# Substitutions in a minibinder against an integron gene cassette protein

The starting design was a 70-residue helical minibinder, modelled against a bacterial integron gene cassette protein. Every structure and binding effect described here was computed, not measured.

Target sequence: MRFKRATATEERLKRLARSIESLAGRDAAQIREAERMSALRGSAAAELHASCADFVGSVNRLLSKPLVELGPAEFLPASFRDPGNNVFQINFSGRMLHMEFRATDTLTSTDDFRIPYIIEGKIRCLNQQMLDQVLIPETLLFCCLESGGYTWLTFDPRIHRVTPFDREFLVVVMERLV

Starting binder sequence: MNLEVLARVERILKAILPDSDAEAIVEAAKREGLDKKEDIVAFVKEELRKYAKKNPGLNYSWLFNGLDQI

The two are predicted to dock like this:
Amino acid sequence: MRFKRATATEERLKRLARSIESLAGRDAAQIREAERMSALRGSAAAELHASCADFVGSVNRLLSKPLVELGPAEFLPASFRDPGNNVFQINFSGRMLHMEFRATDTLTSTDDFRIPYIIEGKIRCLNQQMLDQVLIPETLLFCCLESGGYTWLTFDPRIHRVTPFDREFLVVVMERLV
Amino acid sequence: MNLEVLARVERILKAILPDSDAEAIVEAAKREGLDKKEDIVAFVKEELRKYAKKNPGLNYSWLFNGLDQI
């Protein structure tokens, strides 16, 4: 009797120990995944900034002087804010391309934009004389997960059009501001 | 509480600041209980200067110019 009960109790302790270890393993895996996502978002934001800097540099090389400014001038993966808002600006001749974005709490999507993303944002085109008026409809900005990395996409919800965030997009947007 | 001025301030700030950051500045102005336009604008300008120190490398002159014209 006492041996059977002690053996049964020991079996229950072993199952309990395995359950505790499984819970701890899941917690550790969640922490590692959160750290991986944080690093990925920082790298993605730095890549977005580098794309903007390359574009601004290319335009300025065609000008007699550097009339187009990117703010902030430098951005590293560690500069990415989570929680909080991140802002890039391209300024020229009383016009501004304003980009704001933030980390999502989880990998997410919406009814209108079905591609899963880890950063969400928007792009506004502004004229200094018309600061309190919207001149061009907002474009949405997403950092989407893709095959072991990420890609930056823009989305126009009015016509349901997805386009890459790239040099061609920036040229089109800048032409509409001029 | 001067709701007309506060609404105008909020619209100006939201042109360039993220909505949540603009709303935080307006909420701080509301908590001060200021009534006069000049006092509200002066308070918001100071909050915007603090914001600019925390968020360097951006162009805030558009916001200051807009606030001066309220």
């Amino acid at each position: 009797m006492r041996f059977k009960r002690a053996t049964a109790t020991e079996e229950r302790l072993k199952r309990l120990a395995r359950s505790i270890e499984s819970l701890a393993g899941r917690d550790a895996a969640q922490i590692r995944e959160a750290e991986r996502m944080s690093a990925l978002r920082g790298s993605a934001a730095a890549e977005l900034h580098a794309s903007c800097a390359d574009f601004v540099g290319s335009v300025n090389r065609l000008l007699s002087k550097p009339l187009v400014e990117l703010g902030p001038a430098e951005f590293l993966p560690a500069s990415f804010r989570d929680p909080g808002n991140n802002v890039f600006q391209i300024n020229f001749s009383g016009r501004m391309l304003h980009m704001e974005f933030r980390a999502t709490d989880t990998l997410t999507s919406t009814d209108d934009f079905r591609i899963p993303y880890i950063i969400e944002g928007k792009i506004r085109c502004l004229n200094q004389q018309m600061l309190d008026q919207v001149l061009i409809p907002e474009t949405l900005l997403f950092c989407c997960l893709e095959s072991g990395g990420y890609t930056w996409l823009t989305f126009d919800p009015r016509i349901h059009r997805v386009t890459p965030f790239d040099r061609e997009f920036l040229v089109v947007v800048m032409e509409r501001l001029v | 509480m001067n709701l007309e001025v506060l609404a105008r301030v909020e619209r100006i700030l939201k042109a360039i600041l993220p909505d949540s950051d603009a709303e935080a500045i307006v909420e701080a102005a509301k908590r001060e209980g200021l009534d006069k336009k000049e006092d509200i604008v002066a308070f918001v300008k100071e909050e915007l200067r603090k914001y600019a120190k925390k968020n360097p490398g951006l162009n805030y002159s558009w916001l200051f110019n807009g606030l001066d014209q309220i």

The binder lay across the target's strands and an adjoining short helix. Binder A15, I16 and W62 gathered around target L131, while binder P18 and L58 rested on target V87. Binder D19 formed salt bridges with target K122 and R124, and binder S20 and D21 hydrogen-bonded to target N85.

Each variant was built on the best design so far, the incumbent, and compared with it. All substitutions were in the binder.

## L17F

L17, in the loop after the first helix, only grazed target E100 and R124. With L17F, the binder was predicted to bind less avidly. No reliable pose emerged, and the old contacts were too faint to explain why. The starting design stayed.

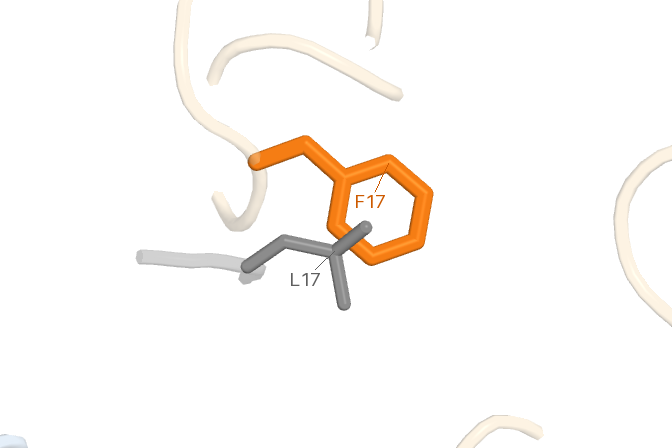
L17F, with no target residue near enough to draw; in the close-ups, old side chains are gray, new ones orange and target residues blue. Throughout, dashed lines are the polar contacts of just the one model drawn; the description keeps to bonds found in a majority of the models.

## A15W and W62N

A15, in the first helix, lay against target L131. W62, in the fourth, covered target G94, R95, M96, L126, N127, Q128 and L131. According to the prediction, the pair made the binder far worse at holding the target, and it was dropped. The binder could not be placed with confidence. Small, polar asparagine probably left a greasy patch uncovered, though the new tryptophan may also have interfered.

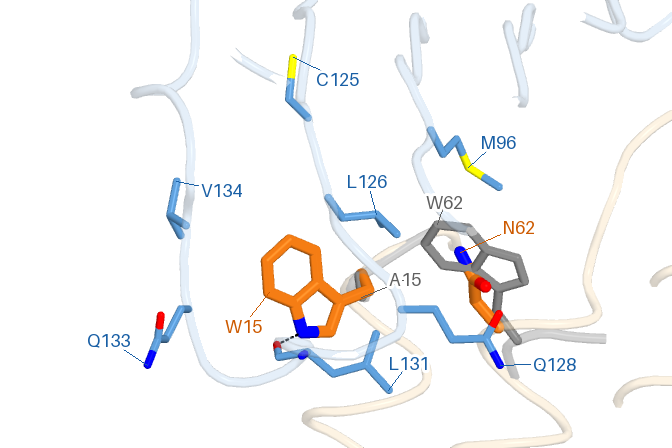
A15W and W62N beside target M96, L126, Q128 and L131.

## P56N

P56, in the loop before the fourth helix, brushed target P72. The P56N variant was expected to bind less tightly than the incumbent and was not kept. Asparagine brushed P72 too, but contacts shifted elsewhere. Binder I12 reached target L131, and binder I16 traded target M96 for L126. Binder D19 and D21 lost their bonds to target R124 and N85, respectively. Proline's rigidity may have helped position the binder.

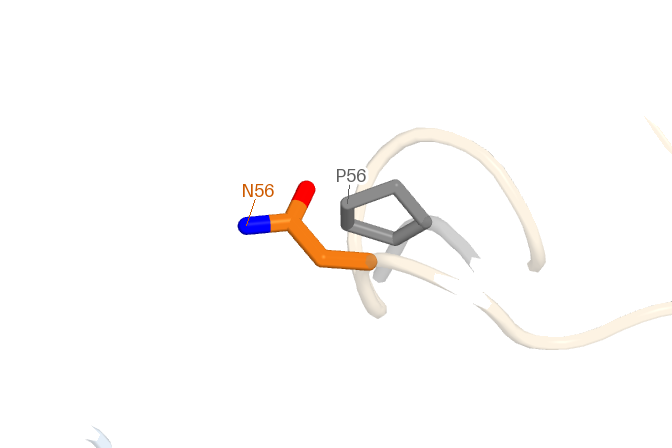
P56N, with no target residue close enough to show.

## P56D

Aspartate replaced the same proline, which had lightly touched target P72. The modelling marked P56D as a poorer binder, so proline stayed. This time the pose was uncertain, again suggesting that proline mattered for loop shape more than for direct contact.

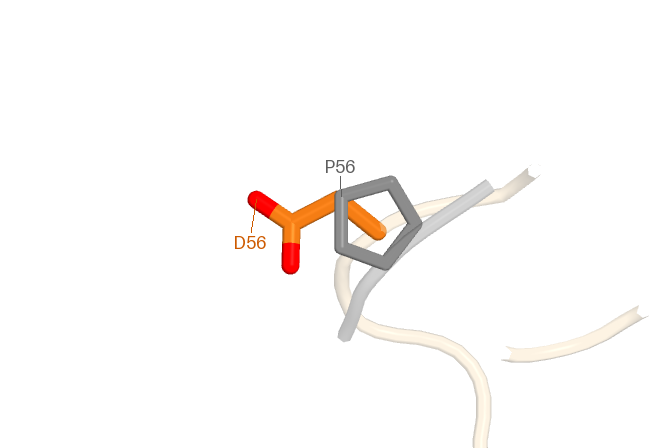
P56D, without any target residue in drawing range.

## L17D and N55H

L17 skimmed target E100 and R124, while loop residue N55 hydrogen-bonded to target R81. Modelled with the target, this variant appeared to be a much weaker binder and was set aside. It had no dependable pose. Aspartate may have been repelled by target E100, or histidine may have fitted poorly beside R81; the effects were not separated.

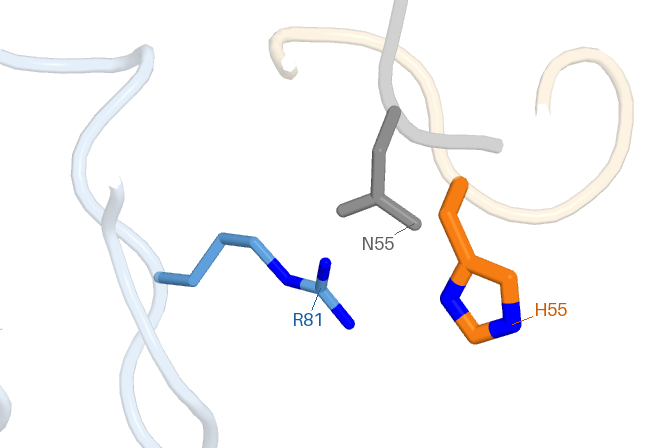
N55H next to target R81.

## I12S

I12, in the first helix, made no consistent contact with the target. With I12S, predicted binding was far less avid, and isoleucine stayed. The model found no convincing placement. Isoleucine may have supported the helix's packing near target L131 in a way that small, polar serine could not.

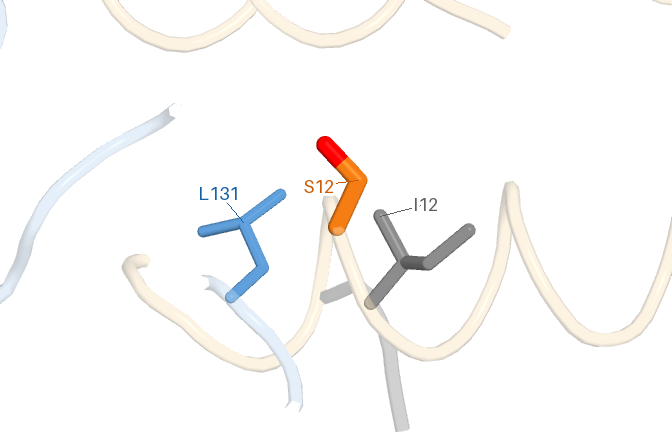
I12S near target L131.

## A15E and I16Q

Both original residues leaned on target L131. I16 also touched target M96 and made a backbone hydrogen bond with H98. The prediction made this variant much worse at holding the target, and neither substitution was retained. No clear pose formed. Putting a negative charge and an amide against a hydrophobic patch was plausibly costly, though their separate shares were unknown.

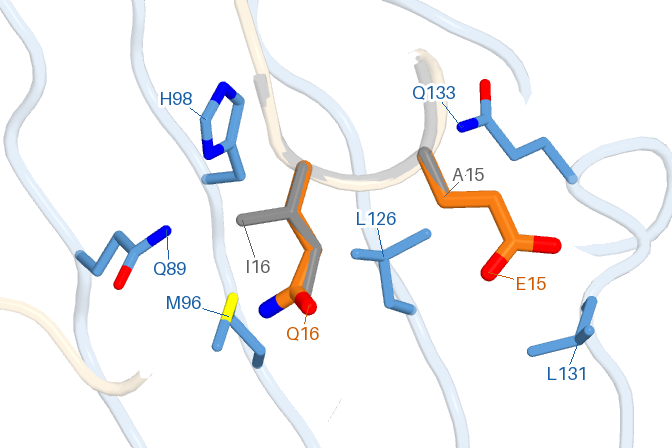
A15E and I16Q facing target M96, H98, L126 and L131.

## I16L

Leucine alone replaced I16, the residue nestled against target M96 and L131. This variant was expected to bind less tightly than the incumbent, which stood. Its placement was unreliable. Since the two side chains are similar in size and greasiness, isoleucine's branching probably mattered.

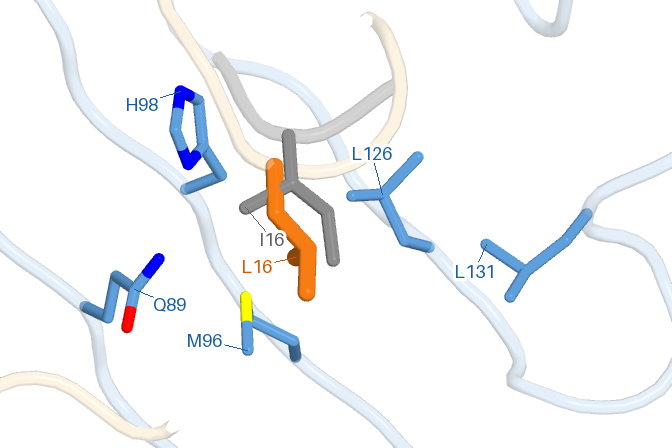
I16L among target M96, H98, L126 and L131.

## G66A

G66, in the fourth helix, had no lasting target contact. By the calculation, G66A made the binder bind far better, and the variant became the incumbent. The new methyl group only just reached target L131. Alanine favors helices much more than glycine does, so the gain may have come mainly from steadying the helix carrying W62.

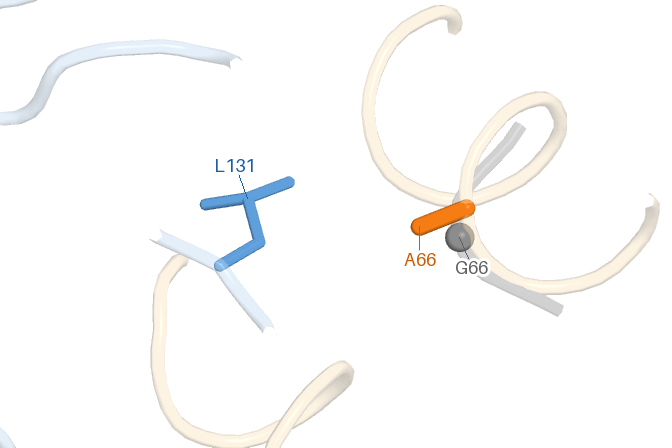
G66A near target L131.

## A15R

Arginine replaced A15, which had rested on target L131. In the modelled complex, A15R looked like a far weaker binder, so the G66A design remained. No trustworthy pose was available to explain this. The long, charged side chain apparently found no good fit in this version of the interface.

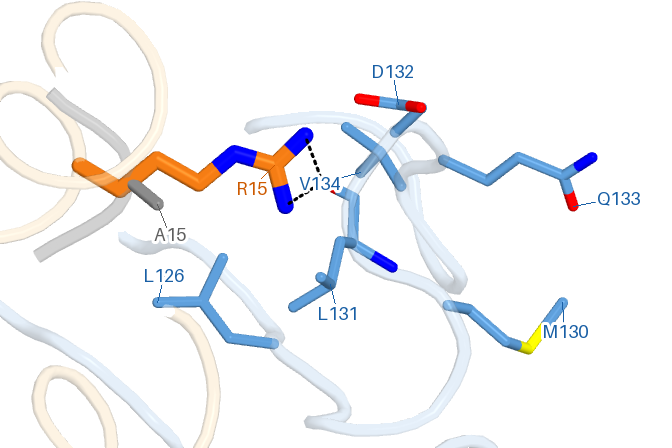
A15R beside target L126, L131, Q133 and V134.

## N55L, W62M and N65R

N55 hydrogen-bonded to target R81, W62 spread over the patch around target M96 and L131, and N65, in the fourth helix, had no regular partner. With these substitutions, the binder was predicted to bind more avidly, and all were carried forward.

Binder L55 lay against target R81 and V87. M62 kept target M96, N127, Q128 and L131 and added a backbone hydrogen bond with Q128, which binder R65 also touched and hydrogen-bonded. Elsewhere, binder R11 bonded to the backbone of target D132, binder I12 met target L131, and binder N59 met target N91. Flexible methionine may have preserved hydrophobic cover while letting the helices settle, but no substitution could be credited alone.

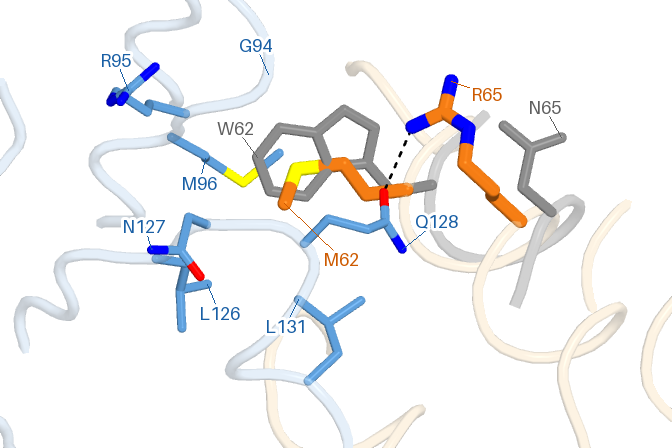
W62M and N65R around target M96, L126, N127, Q128 and L131.

## L63F and A66H

In the incumbent's fourth helix, L63 grazed target L131 and A66 now sat against it. According to the prediction, the pair left the binder far worse at holding the target, and it was discarded.

F63 reached target M96, while H66 touched L131 and hydrogen-bonded to the Q128 backbone. However, the first helix lost the R8 salt bridge and I12 contact with target D132, along with the R11 contact with target V134. The added bulk may have levered that helix away.

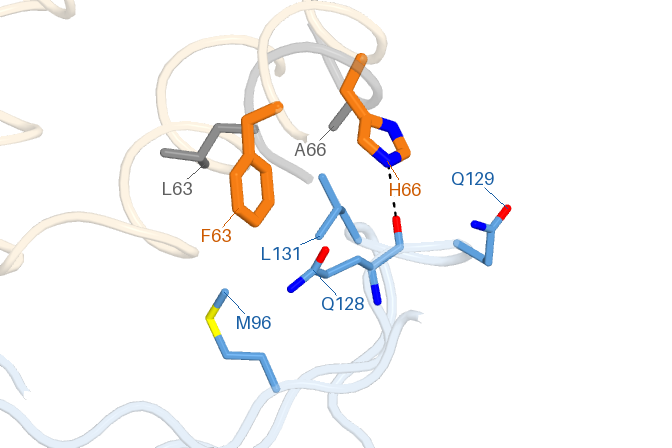
L63F and A66H beside target M96, Q128 and L131.

## R11Y, D21A and P56L

R11, in the first helix, formed a salt bridge and a hydrogen bond with target D132 and touched Q133 and V134. D21, in the second, hydrogen-bonded to target N85, and P56 brushed target P72. This variant was expected to bind much less tightly than the incumbent and went no further. Its pose was unresolved. Losing the charge pairing, the hydrogen bond or the loop's stiffness could each have contributed.

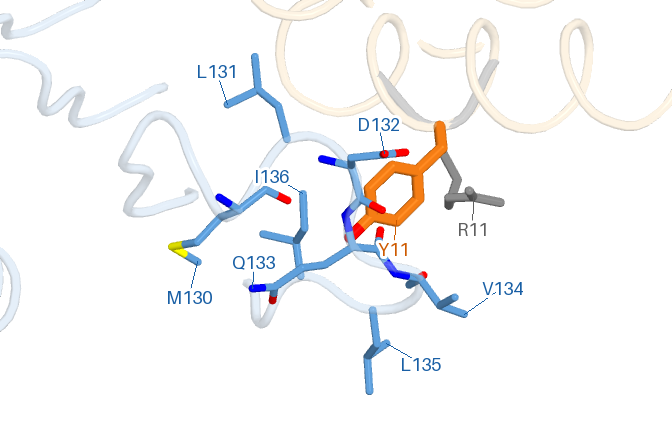
R11Y, laid onto the earlier design's pose, near target D132, Q133 and V134.

## A15R and L17T

A15 touched target L131 and made a backbone hydrogen bond with R124; L17 skimmed target E100 and R124. The model indicated that the pair made the binder bind better, and both were kept.

R15 retained the R124 bond, stretched across target L126, L131 and I136, and hydrogen-bonded to the backbone of Q133 and V134. T17 only grazed target H98 and E100. Binder R8 gained packing on target D132, and binder M62 on target L126. However, binder I16 lost its bond to target H98, and binder D19 came near the like-charged target E100.

Arginine's long stem suited the hydrophobic surface, and its tip suited the backbone carbonyls. Its reversal from the earlier A15R variant may have reflected L17T, the intervening substitutions at 55, 62 and 65, or both.

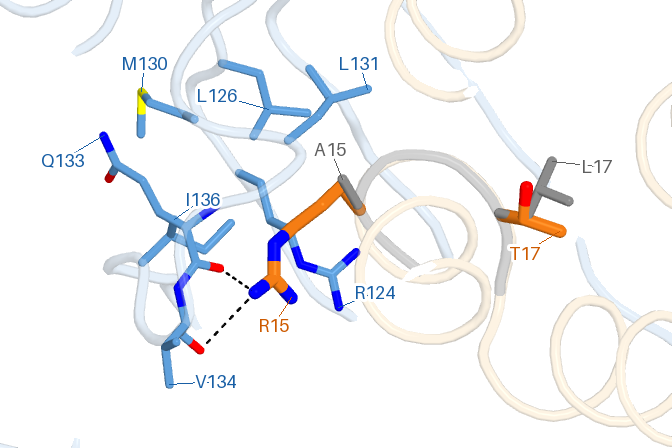
A15R and L17T with target R124, L126, L131, Q133, V134 and I136.

## I12M and P18R

I12 now lay against target L131 and D132, and loop residue P18 against target N85, V87 and E100. Modelled with the target, this variant seemed a far weaker binder, and the incumbent held. No credible pose resulted. Both substitutions replaced compact, constrained side chains with long, flexible ones, and either could have spoiled the fit.

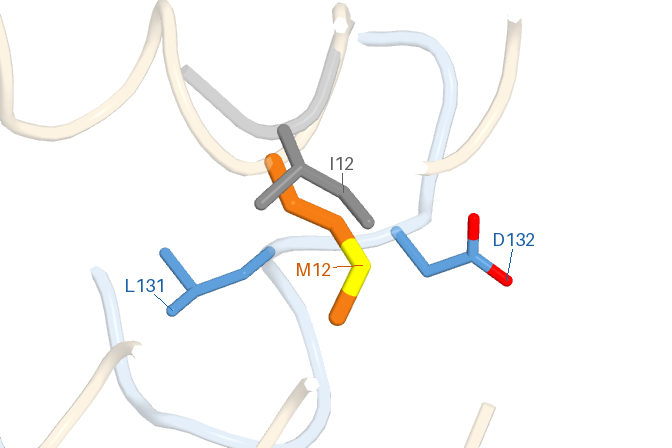
I12M beside target L131 and D132.

## The resulting design and the target's preferences

The best design overall carried A15R, L17T, N55L, W62M, N65R and G66A. It had a confidently modelled interface and was predicted to bind far better than the start.

Final binder sequence: MNLEVLARVERILKRITPDSDAEAIVEAAKREGLDKKEDIVAFVKEELRKYAKKLPGLNYSMLFRALDQI

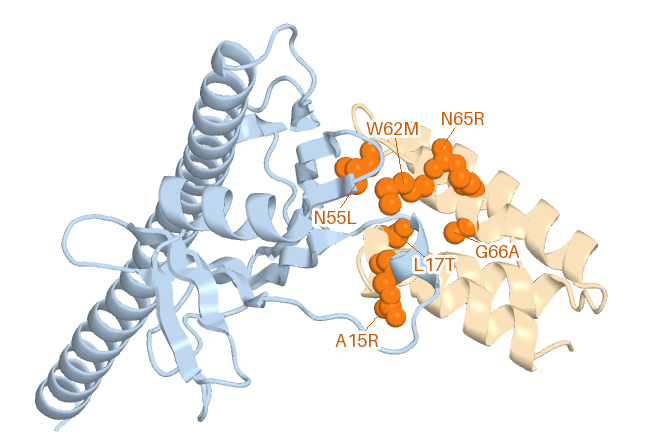
The final complex, with the target pale blue, the binder pale orange and side chains differing from the start as orange spheres.

The predictions favored close hydrophobic cover of target L131, M96 and L126, supplied by isoleucine at binder positions 12 and 16, methionine at 62 and a small, helix-forming alanine at 66. Binder P18, L55 and L58 covered a second patch around target V87.

At the rim, the favored design placed R8 and R11 against target D132, R65 against target Q128, D19 against target K122, and S20 and D21 by target N85. Arginine at 15 reached the target's Q133–V134 backbone, but was favored only alongside other substitutions.

The predictions argued against serine at 12, leucine at 16, phenylalanine at 17 and replacing P56. Less directly, because these came in combination, they disfavored polar residues at 16 and 62, extra bulk at 63 and 66, and giving up R11, P18 or D21.